Client: The target is TATA-box-binding protein from Euryarchaeota: MASADLKTDLNLNAIALGLGLENIEYEPEQFPGLVYRIKQPKVVVLIFSSGKLVVTGGKSPEECEEGVHIVRMQLENMGLL

The starting nanobody is: QVQLQESGGGLVQAGDSLRLSCAASGRISTLLAMGWFRQAPGKEREFVAASADGNYVADSVKGRFTISRNNAKNTVYLQMNSLKPEDTAVYYCVALVLELDRGTGYPKLYQYWGQGTQVTVSS

How does it sit?

Consultant: All structures and binding effects here are computed, with no experimental measurement behind them. Numbering is sequential along each chain, not an antibody scheme.

The binder's framework residues Phe37 and Phe47, with Leu32 of CDR1 and Val94 and Leu96 of CDR3, cover a helical target patch of Asn13, Leu17, Gly18 and Leu21. In CDR2, Tyr56 hydrogen-bonds to target Asn11, and Asp59 to target Asn77. In CDR3, Pro107 and Leu109 reach the target loop carrying Tyr26 and Glu29, while Gln111 hydrogen-bonds to the backbone of target Leu17 and Leu21.

Client: Ala33 in CDR1 grazes target Asn13 and Leu17. Rate A33F: helps, hurts, or neutral?

Consultant: It is predicted to hurt badly. No reliable pose emerges, probably because a phenyl ring needs more room than the helix leaves.

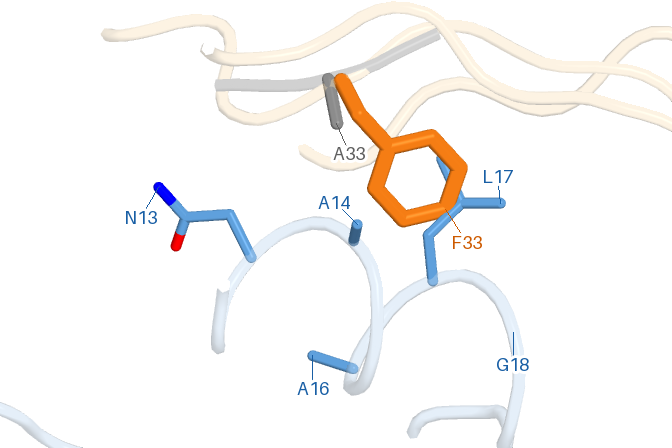
A33F laid onto the earlier pose, with the old side chain gray, the new one orange, and target residues including Asn13 and Leu17 blue. Each close-up shows one of several predicted models, with close polar atoms joined by dashes; the text counts only contacts that most of the models share.

Client: Gly35 in CDR1 brushes target Leu17, and Asp59 pairs backbone to backbone with target Asn77. Is G35V with D59S a downgrade from the baseline, our best design so far?

Consultant: Yes, a large predicted downgrade, with no dependable pose. Valine may crowd the helix, but the two mutations cannot be separated.

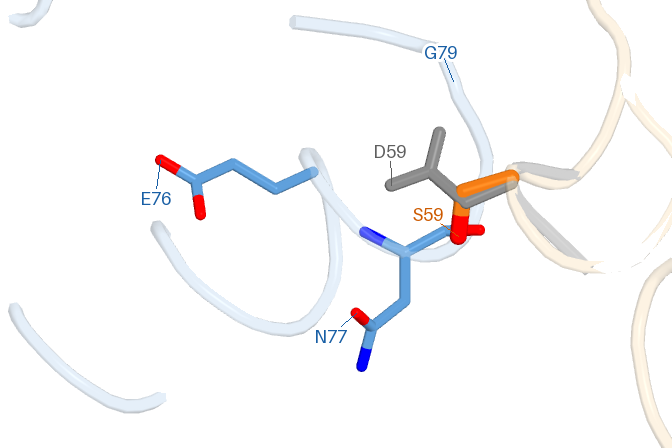
D59S laid onto the earlier pose, beside target Glu76, Asn77 and Gly79.

Client: Tyr56, besides its hydrogen bond, rests against target Asn11, Ala14 and Leu80. Does the nanobody bind better with Y56Q?

Consultant: No, predicted binding is worse. Glutamine keeps only target Leu80, and binder Asp59 and Pro107 lose packing too. The broad ring apparently spans a surface that a flexible amide cannot.

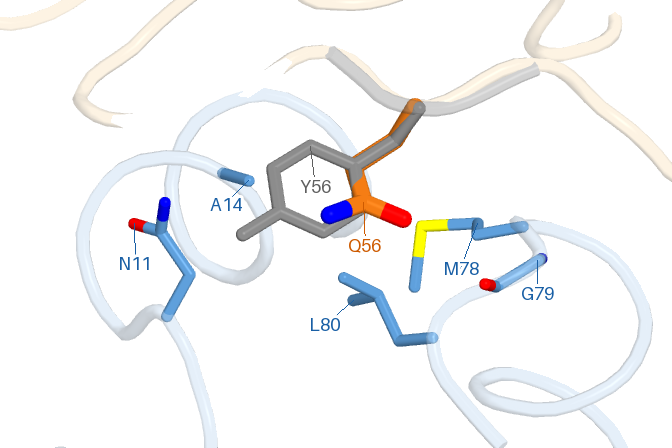
Y56Q with target Asn11, Ala14 and Leu80.

Client: Tyr106 in CDR3 just reaches target Gln30. Good or bad for binding: Y106W?

Consultant: Bad, in the prediction. Tryptophan finds no lasting target contact, though losing so faint a touch hardly explains the result.

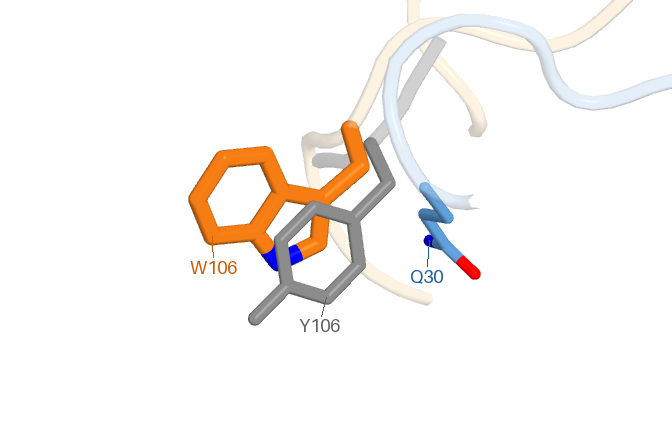
Y106W near target Gln30.

Client: Binder Leu32 leans on target Asn13. Where does L32A land relative to the baseline?

Consultant: Far below it, with no trustworthy pose predicted. Alanine is probably too short to support this part of the interface.

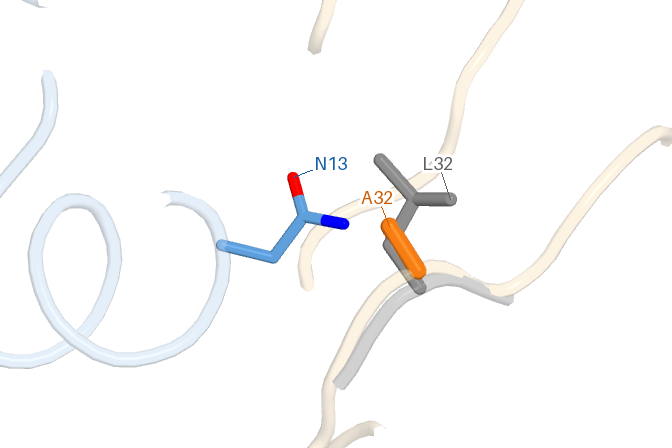
L32A beside target Asn13.

Client: At that same contact with target Asn13, is the interaction likely to be reinforced by L32M?

Consultant: No, it is predicted to be undermined. Methionine still meets Asn13, but binder Gln111 loses its hydrogen bond to target Leu17. Leucine's branched shape may seat the binder better.

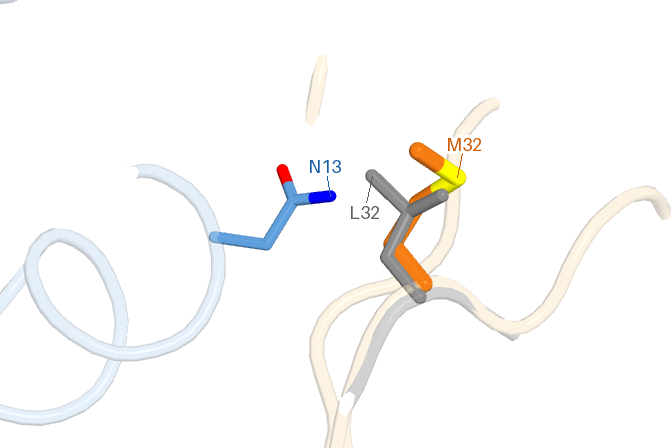
L32M beside target Asn13.

Client: Gly35 brushes target Leu17, and Ala58 in CDR2 skims target Asn77, Met78 and Gly79. How do you rate G35Q with A58T?

Consultant: The pair is expected to hurt severely, leaving no credible pose. Glutamine may not fit where glycine sits, though threonine could contribute.

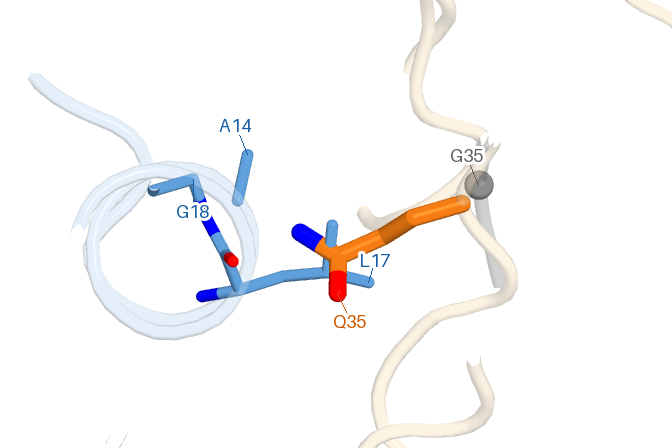
G35Q laid onto the earlier pose, near target Ala14, Leu17 and Gly18.

Client: Ala58 still only skims those three target residues. Should A58M alone be considered a downgrade?

Consultant: No, it is a predicted upgrade and becomes the baseline. Met58 settles against target Met78, so its long nonpolar side chain plausibly fills space that alanine leaves empty.

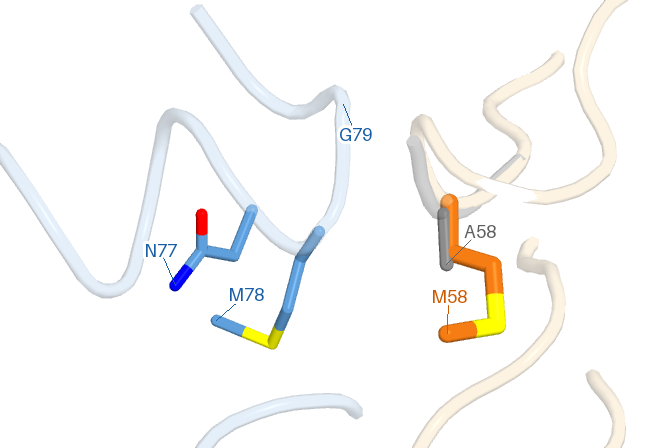
A58M with target Asn77, Met78 and Gly79.

Client: Binder Ala33 grazes target Asn13 and Leu17, and Pro107 rests on target Glu29. Is binding better with A33Y and P107H?

Consultant: No, it is predicted to be far worse, without a reliable pose. Another ring at position 33 suggests crowding again, but this step does not isolate it.

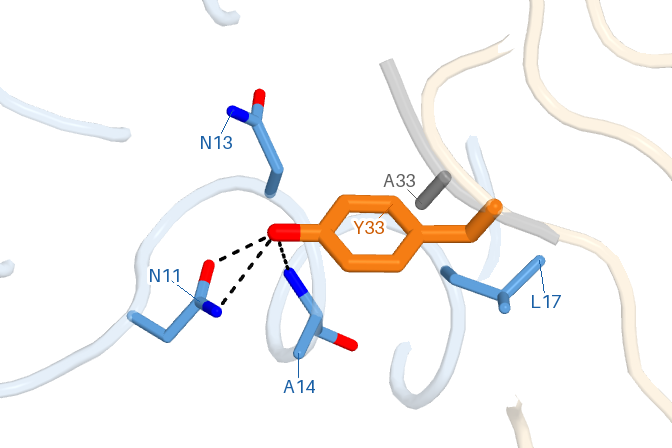
A33Y near target Asn11, Asn13, Ala14 and Leu17.

Client: Gly35 lightly touches target Leu17, as Asp53 in CDR2 does target Asn11. Good or bad: G35I with D53H?

Consultant: Very bad, as modelled, and the pose is uncertain. All three Gly35 replacements fare this way, suggesting little room there, although each comes with a second mutation.

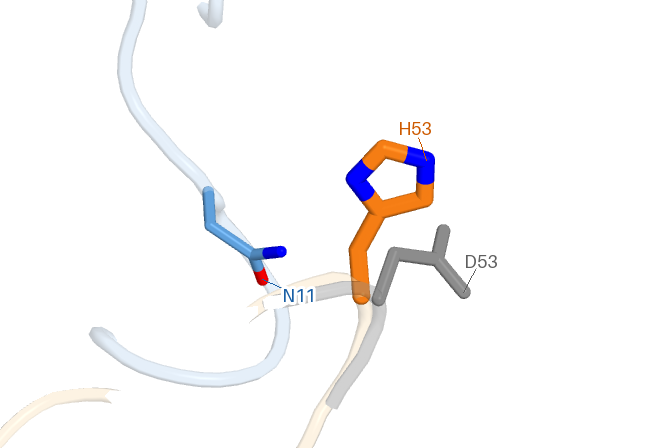
D53H laid onto the earlier pose, near target Asn11.

Client: Tyr110 in CDR3 has only glancing contact with target Leu21. Where does Y110M land?

Consultant: Above the baseline in the predictions, so it is carried forward with A58M. Methionine touches Leu21 just as faintly, so the contacts do not explain the gain.

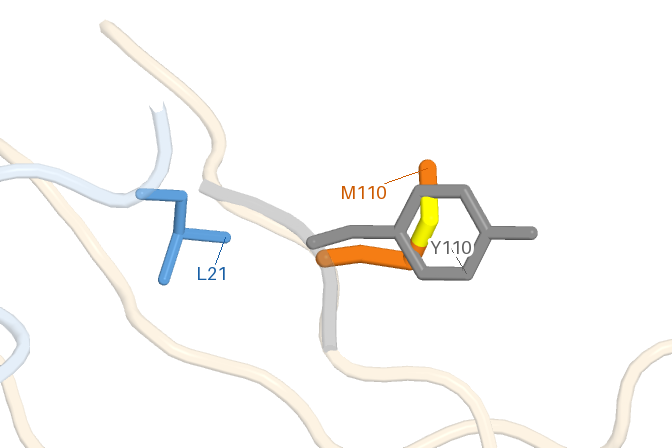
Y110M near target Leu21.

Client: In this baseline, Leu98 of CDR3 lies against target Pro28 and Glu29. Is L98W likely to reinforce the interaction?

Consultant: No, it is expected to leave it about as is, and leucine stays. Tryptophan meets only Pro28, so its extra bulk seems to buy nothing.

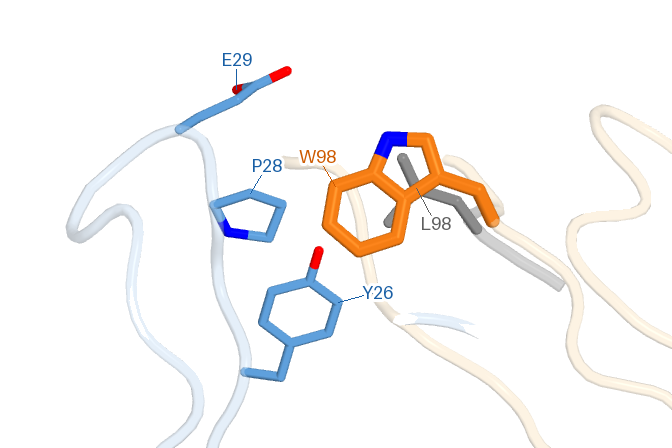
L98W with target Tyr26, Pro28 and Glu29.

Client: Binder Met58 sits against target Met78. Does M58E help, hurt, or do neither?

Consultant: It hurts predicted binding greatly. Glutamate still reaches Met78, while binder Pro107 replaces Leu98 against target Glu29. The likely cost is placing a charge against a nonpolar side chain.

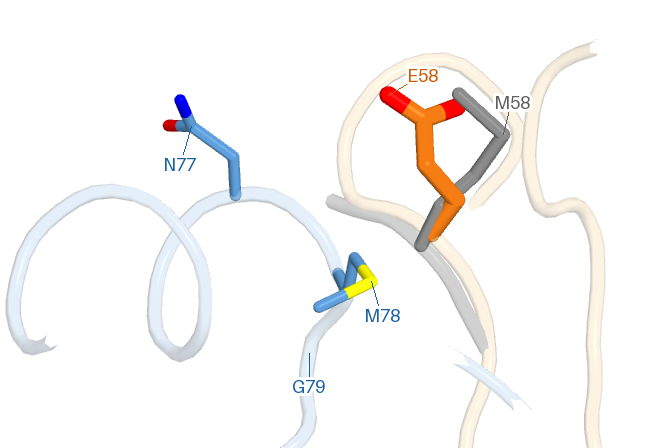
M58E with target Asn77, Met78 and Gly79.

Client: Val57 in CDR2 skims target Met78 and Gly79. Should V57M count as a downgrade?

Consultant: Yes, a large one by prediction. Met57 still only skims them, and although binder Pro107 gains target Glu29, binder Met58 loses its packing against Met78. Valine may help hold its neighbour in place.

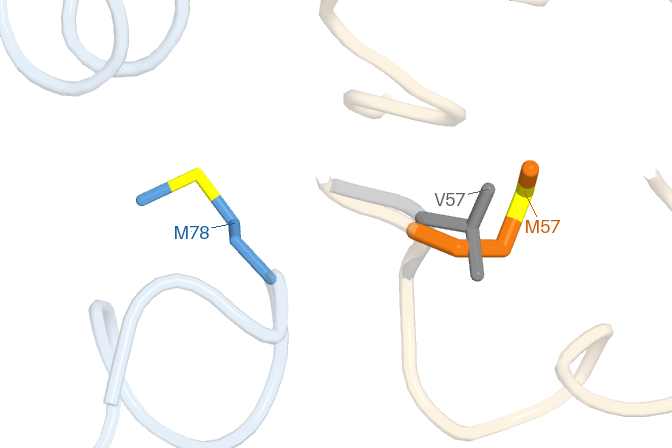
V57M near target Met78.

Client: Met58 meets target Met78, and Leu109 covers target Leu21 and Tyr26. Does the nanobody bind better with M58L and L109Y?

Consultant: No, computed binding is worse. Leu58 meets target Asn77 instead, Tyr109 lies on target Tyr26 and Pro28, and target Glu29 passes from binder Leu98 to Pro107. Losing the Met78 contact may matter, but either mutation could be responsible.

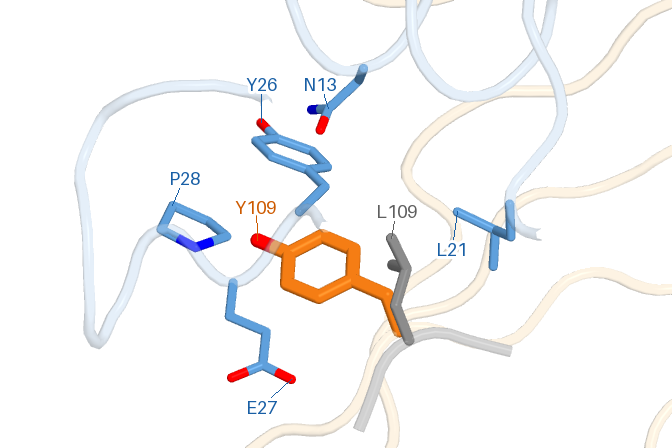
L109Y with target Leu21, Tyr26 and Pro28.

Client: Binder Leu96 presses against target Asn13 and Leu21. Is L96I good or bad for binding?

Consultant: Very bad, the predictions say. Isoleucine keeps Leu21 but trades Asn13 for target Leu17, and target Glu29 again passes from binder Leu98 to Pro107. Branching nearer the backbone may spoil the fit against the helix.

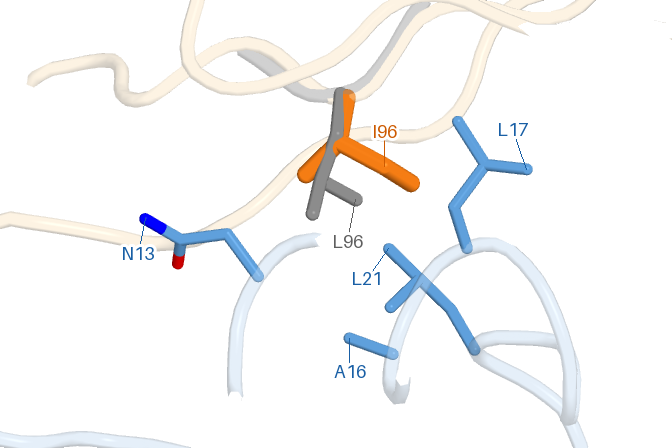
L96I with target Asn13, Ala16, Leu17 and Leu21.

Client: Binder Leu98 still lies against target Pro28 and Glu29. Where does L98V fall relative to the baseline?

Consultant: Below it, as modelled. Valine holds no stable target contact, and binder Leu96 loses target Asn13. Shortening this side chain seems costly when nothing else changes.

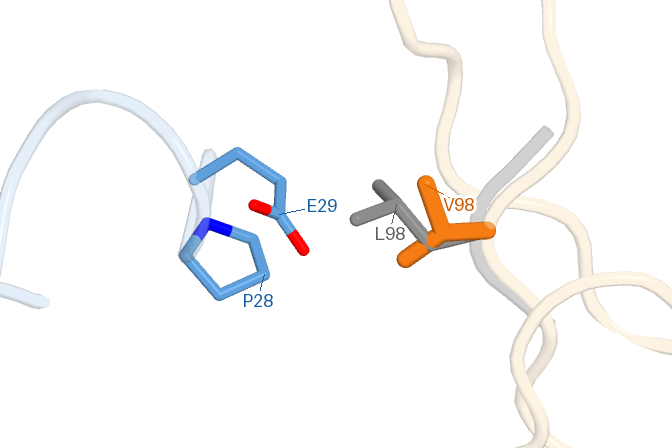
L98V near target Pro28 and Glu29.

Client: Leu98 has those same contacts, and Leu109 covers target Leu21 and Tyr26. Are L98S and L109P together likely to reinforce the interaction?

Consultant: Yes, it is predicted to be reinforced, and both join the baseline. Ser98 has no lasting target contact, Pro109 lies on target Tyr26 and Pro28, and binder Pro107 regains target Glu29. Proline may stiffen CDR3 in a shape that makes Leu98 dispensable. Still, Tyr109 reaches the same partners in a poorer design, and neither mutation can be credited alone.

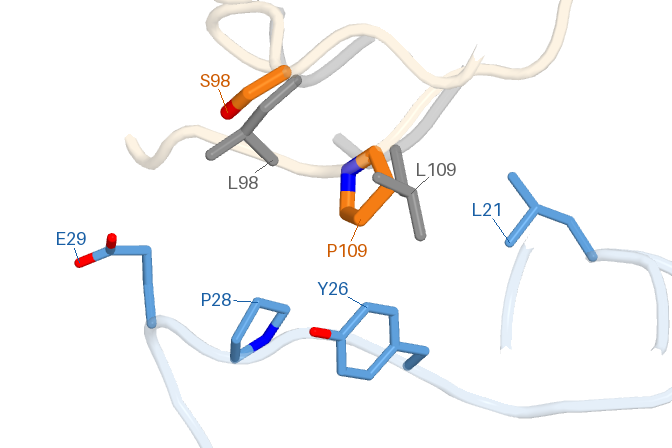
L109P and L98S with target Leu21, Tyr26, Pro28 and Glu29.

Client: Binder Val94 rests on target Leu17. How do you rate V94L?

Consultant: It hurts predicted binding. Leucine keeps Leu17, but binder Leu96 shifts from target Asn13 to Ala16 and Leu17, while binder Ala33 picks up Asn13. The extra bulk probably pushes its neighbours into a poorer arrangement.

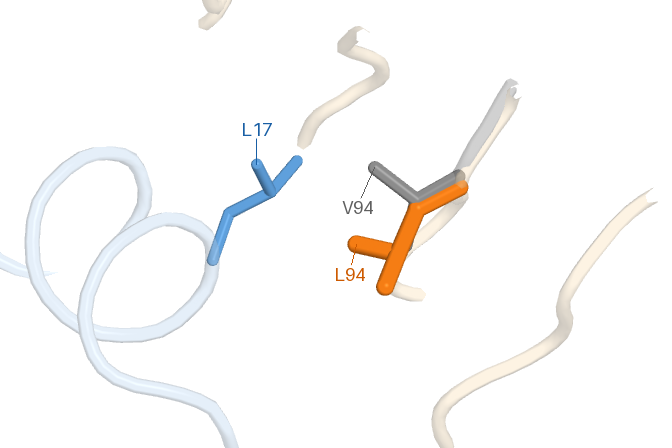
V94L beside target Leu17.

Client: Which design is best overall?

Consultant: The one carrying A58M, L98S, L109P and Y110M: QVQLQESGGGLVQAGDSLRLSCAASGRISTLLAMGWFRQAPGKEREFVAASADGNYVMDSVKGRFTISRNNAKNTVYLQMNSLKPEDTAVYYCVALVSELDRGTGYPKPMQYWGQGTQVTVSS

It is predicted to be far better than the start, with a confidently modelled interface that includes a salt bridge from framework Arg45 to target Glu22.

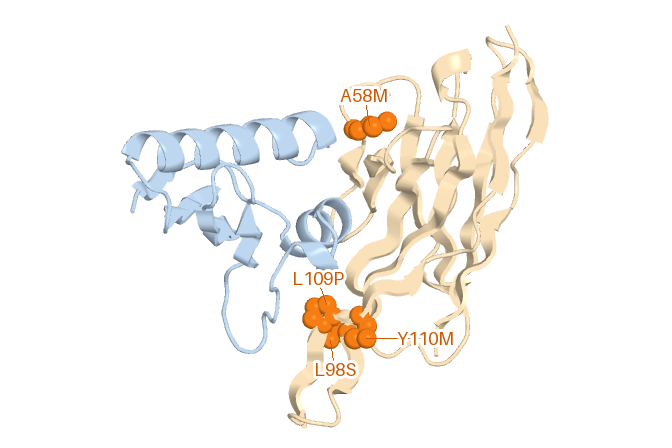
The final complex, with the target pale blue, the binder pale orange and the side chains changed from the start as orange spheres.

Client: What does this target want from a binder?

Consultant: The predictions favor closely fitted nonpolar cover for target Asn13, Leu17, Gly18 and Leu21, supplied by binder Leu32, Phe37, Phe47, Val94 and Leu96. Shape appears to matter, since even conservative swaps at 32, 94 and 96 lose ground. Nearby, the binder does best with small Ala33 and probably Gly35.

In CDR2, they favor aromatic Tyr56 across target Asn11, Ala14 and Leu80, valine at 57, and a long, uncharged methionine at 58 against target Met78. Binder Asp59 and Gln111 retain hydrogen bonds to the target backbone. In CDR3, they favor Pro107 and Pro109 against the target loop from Tyr26 to Glu29, accompanied by Ser98 and Met110.

They argue against adding bulk beside target Leu17, trimming binder Leu32, removing the ring at binder position 56, and placing a negative charge against target Met78.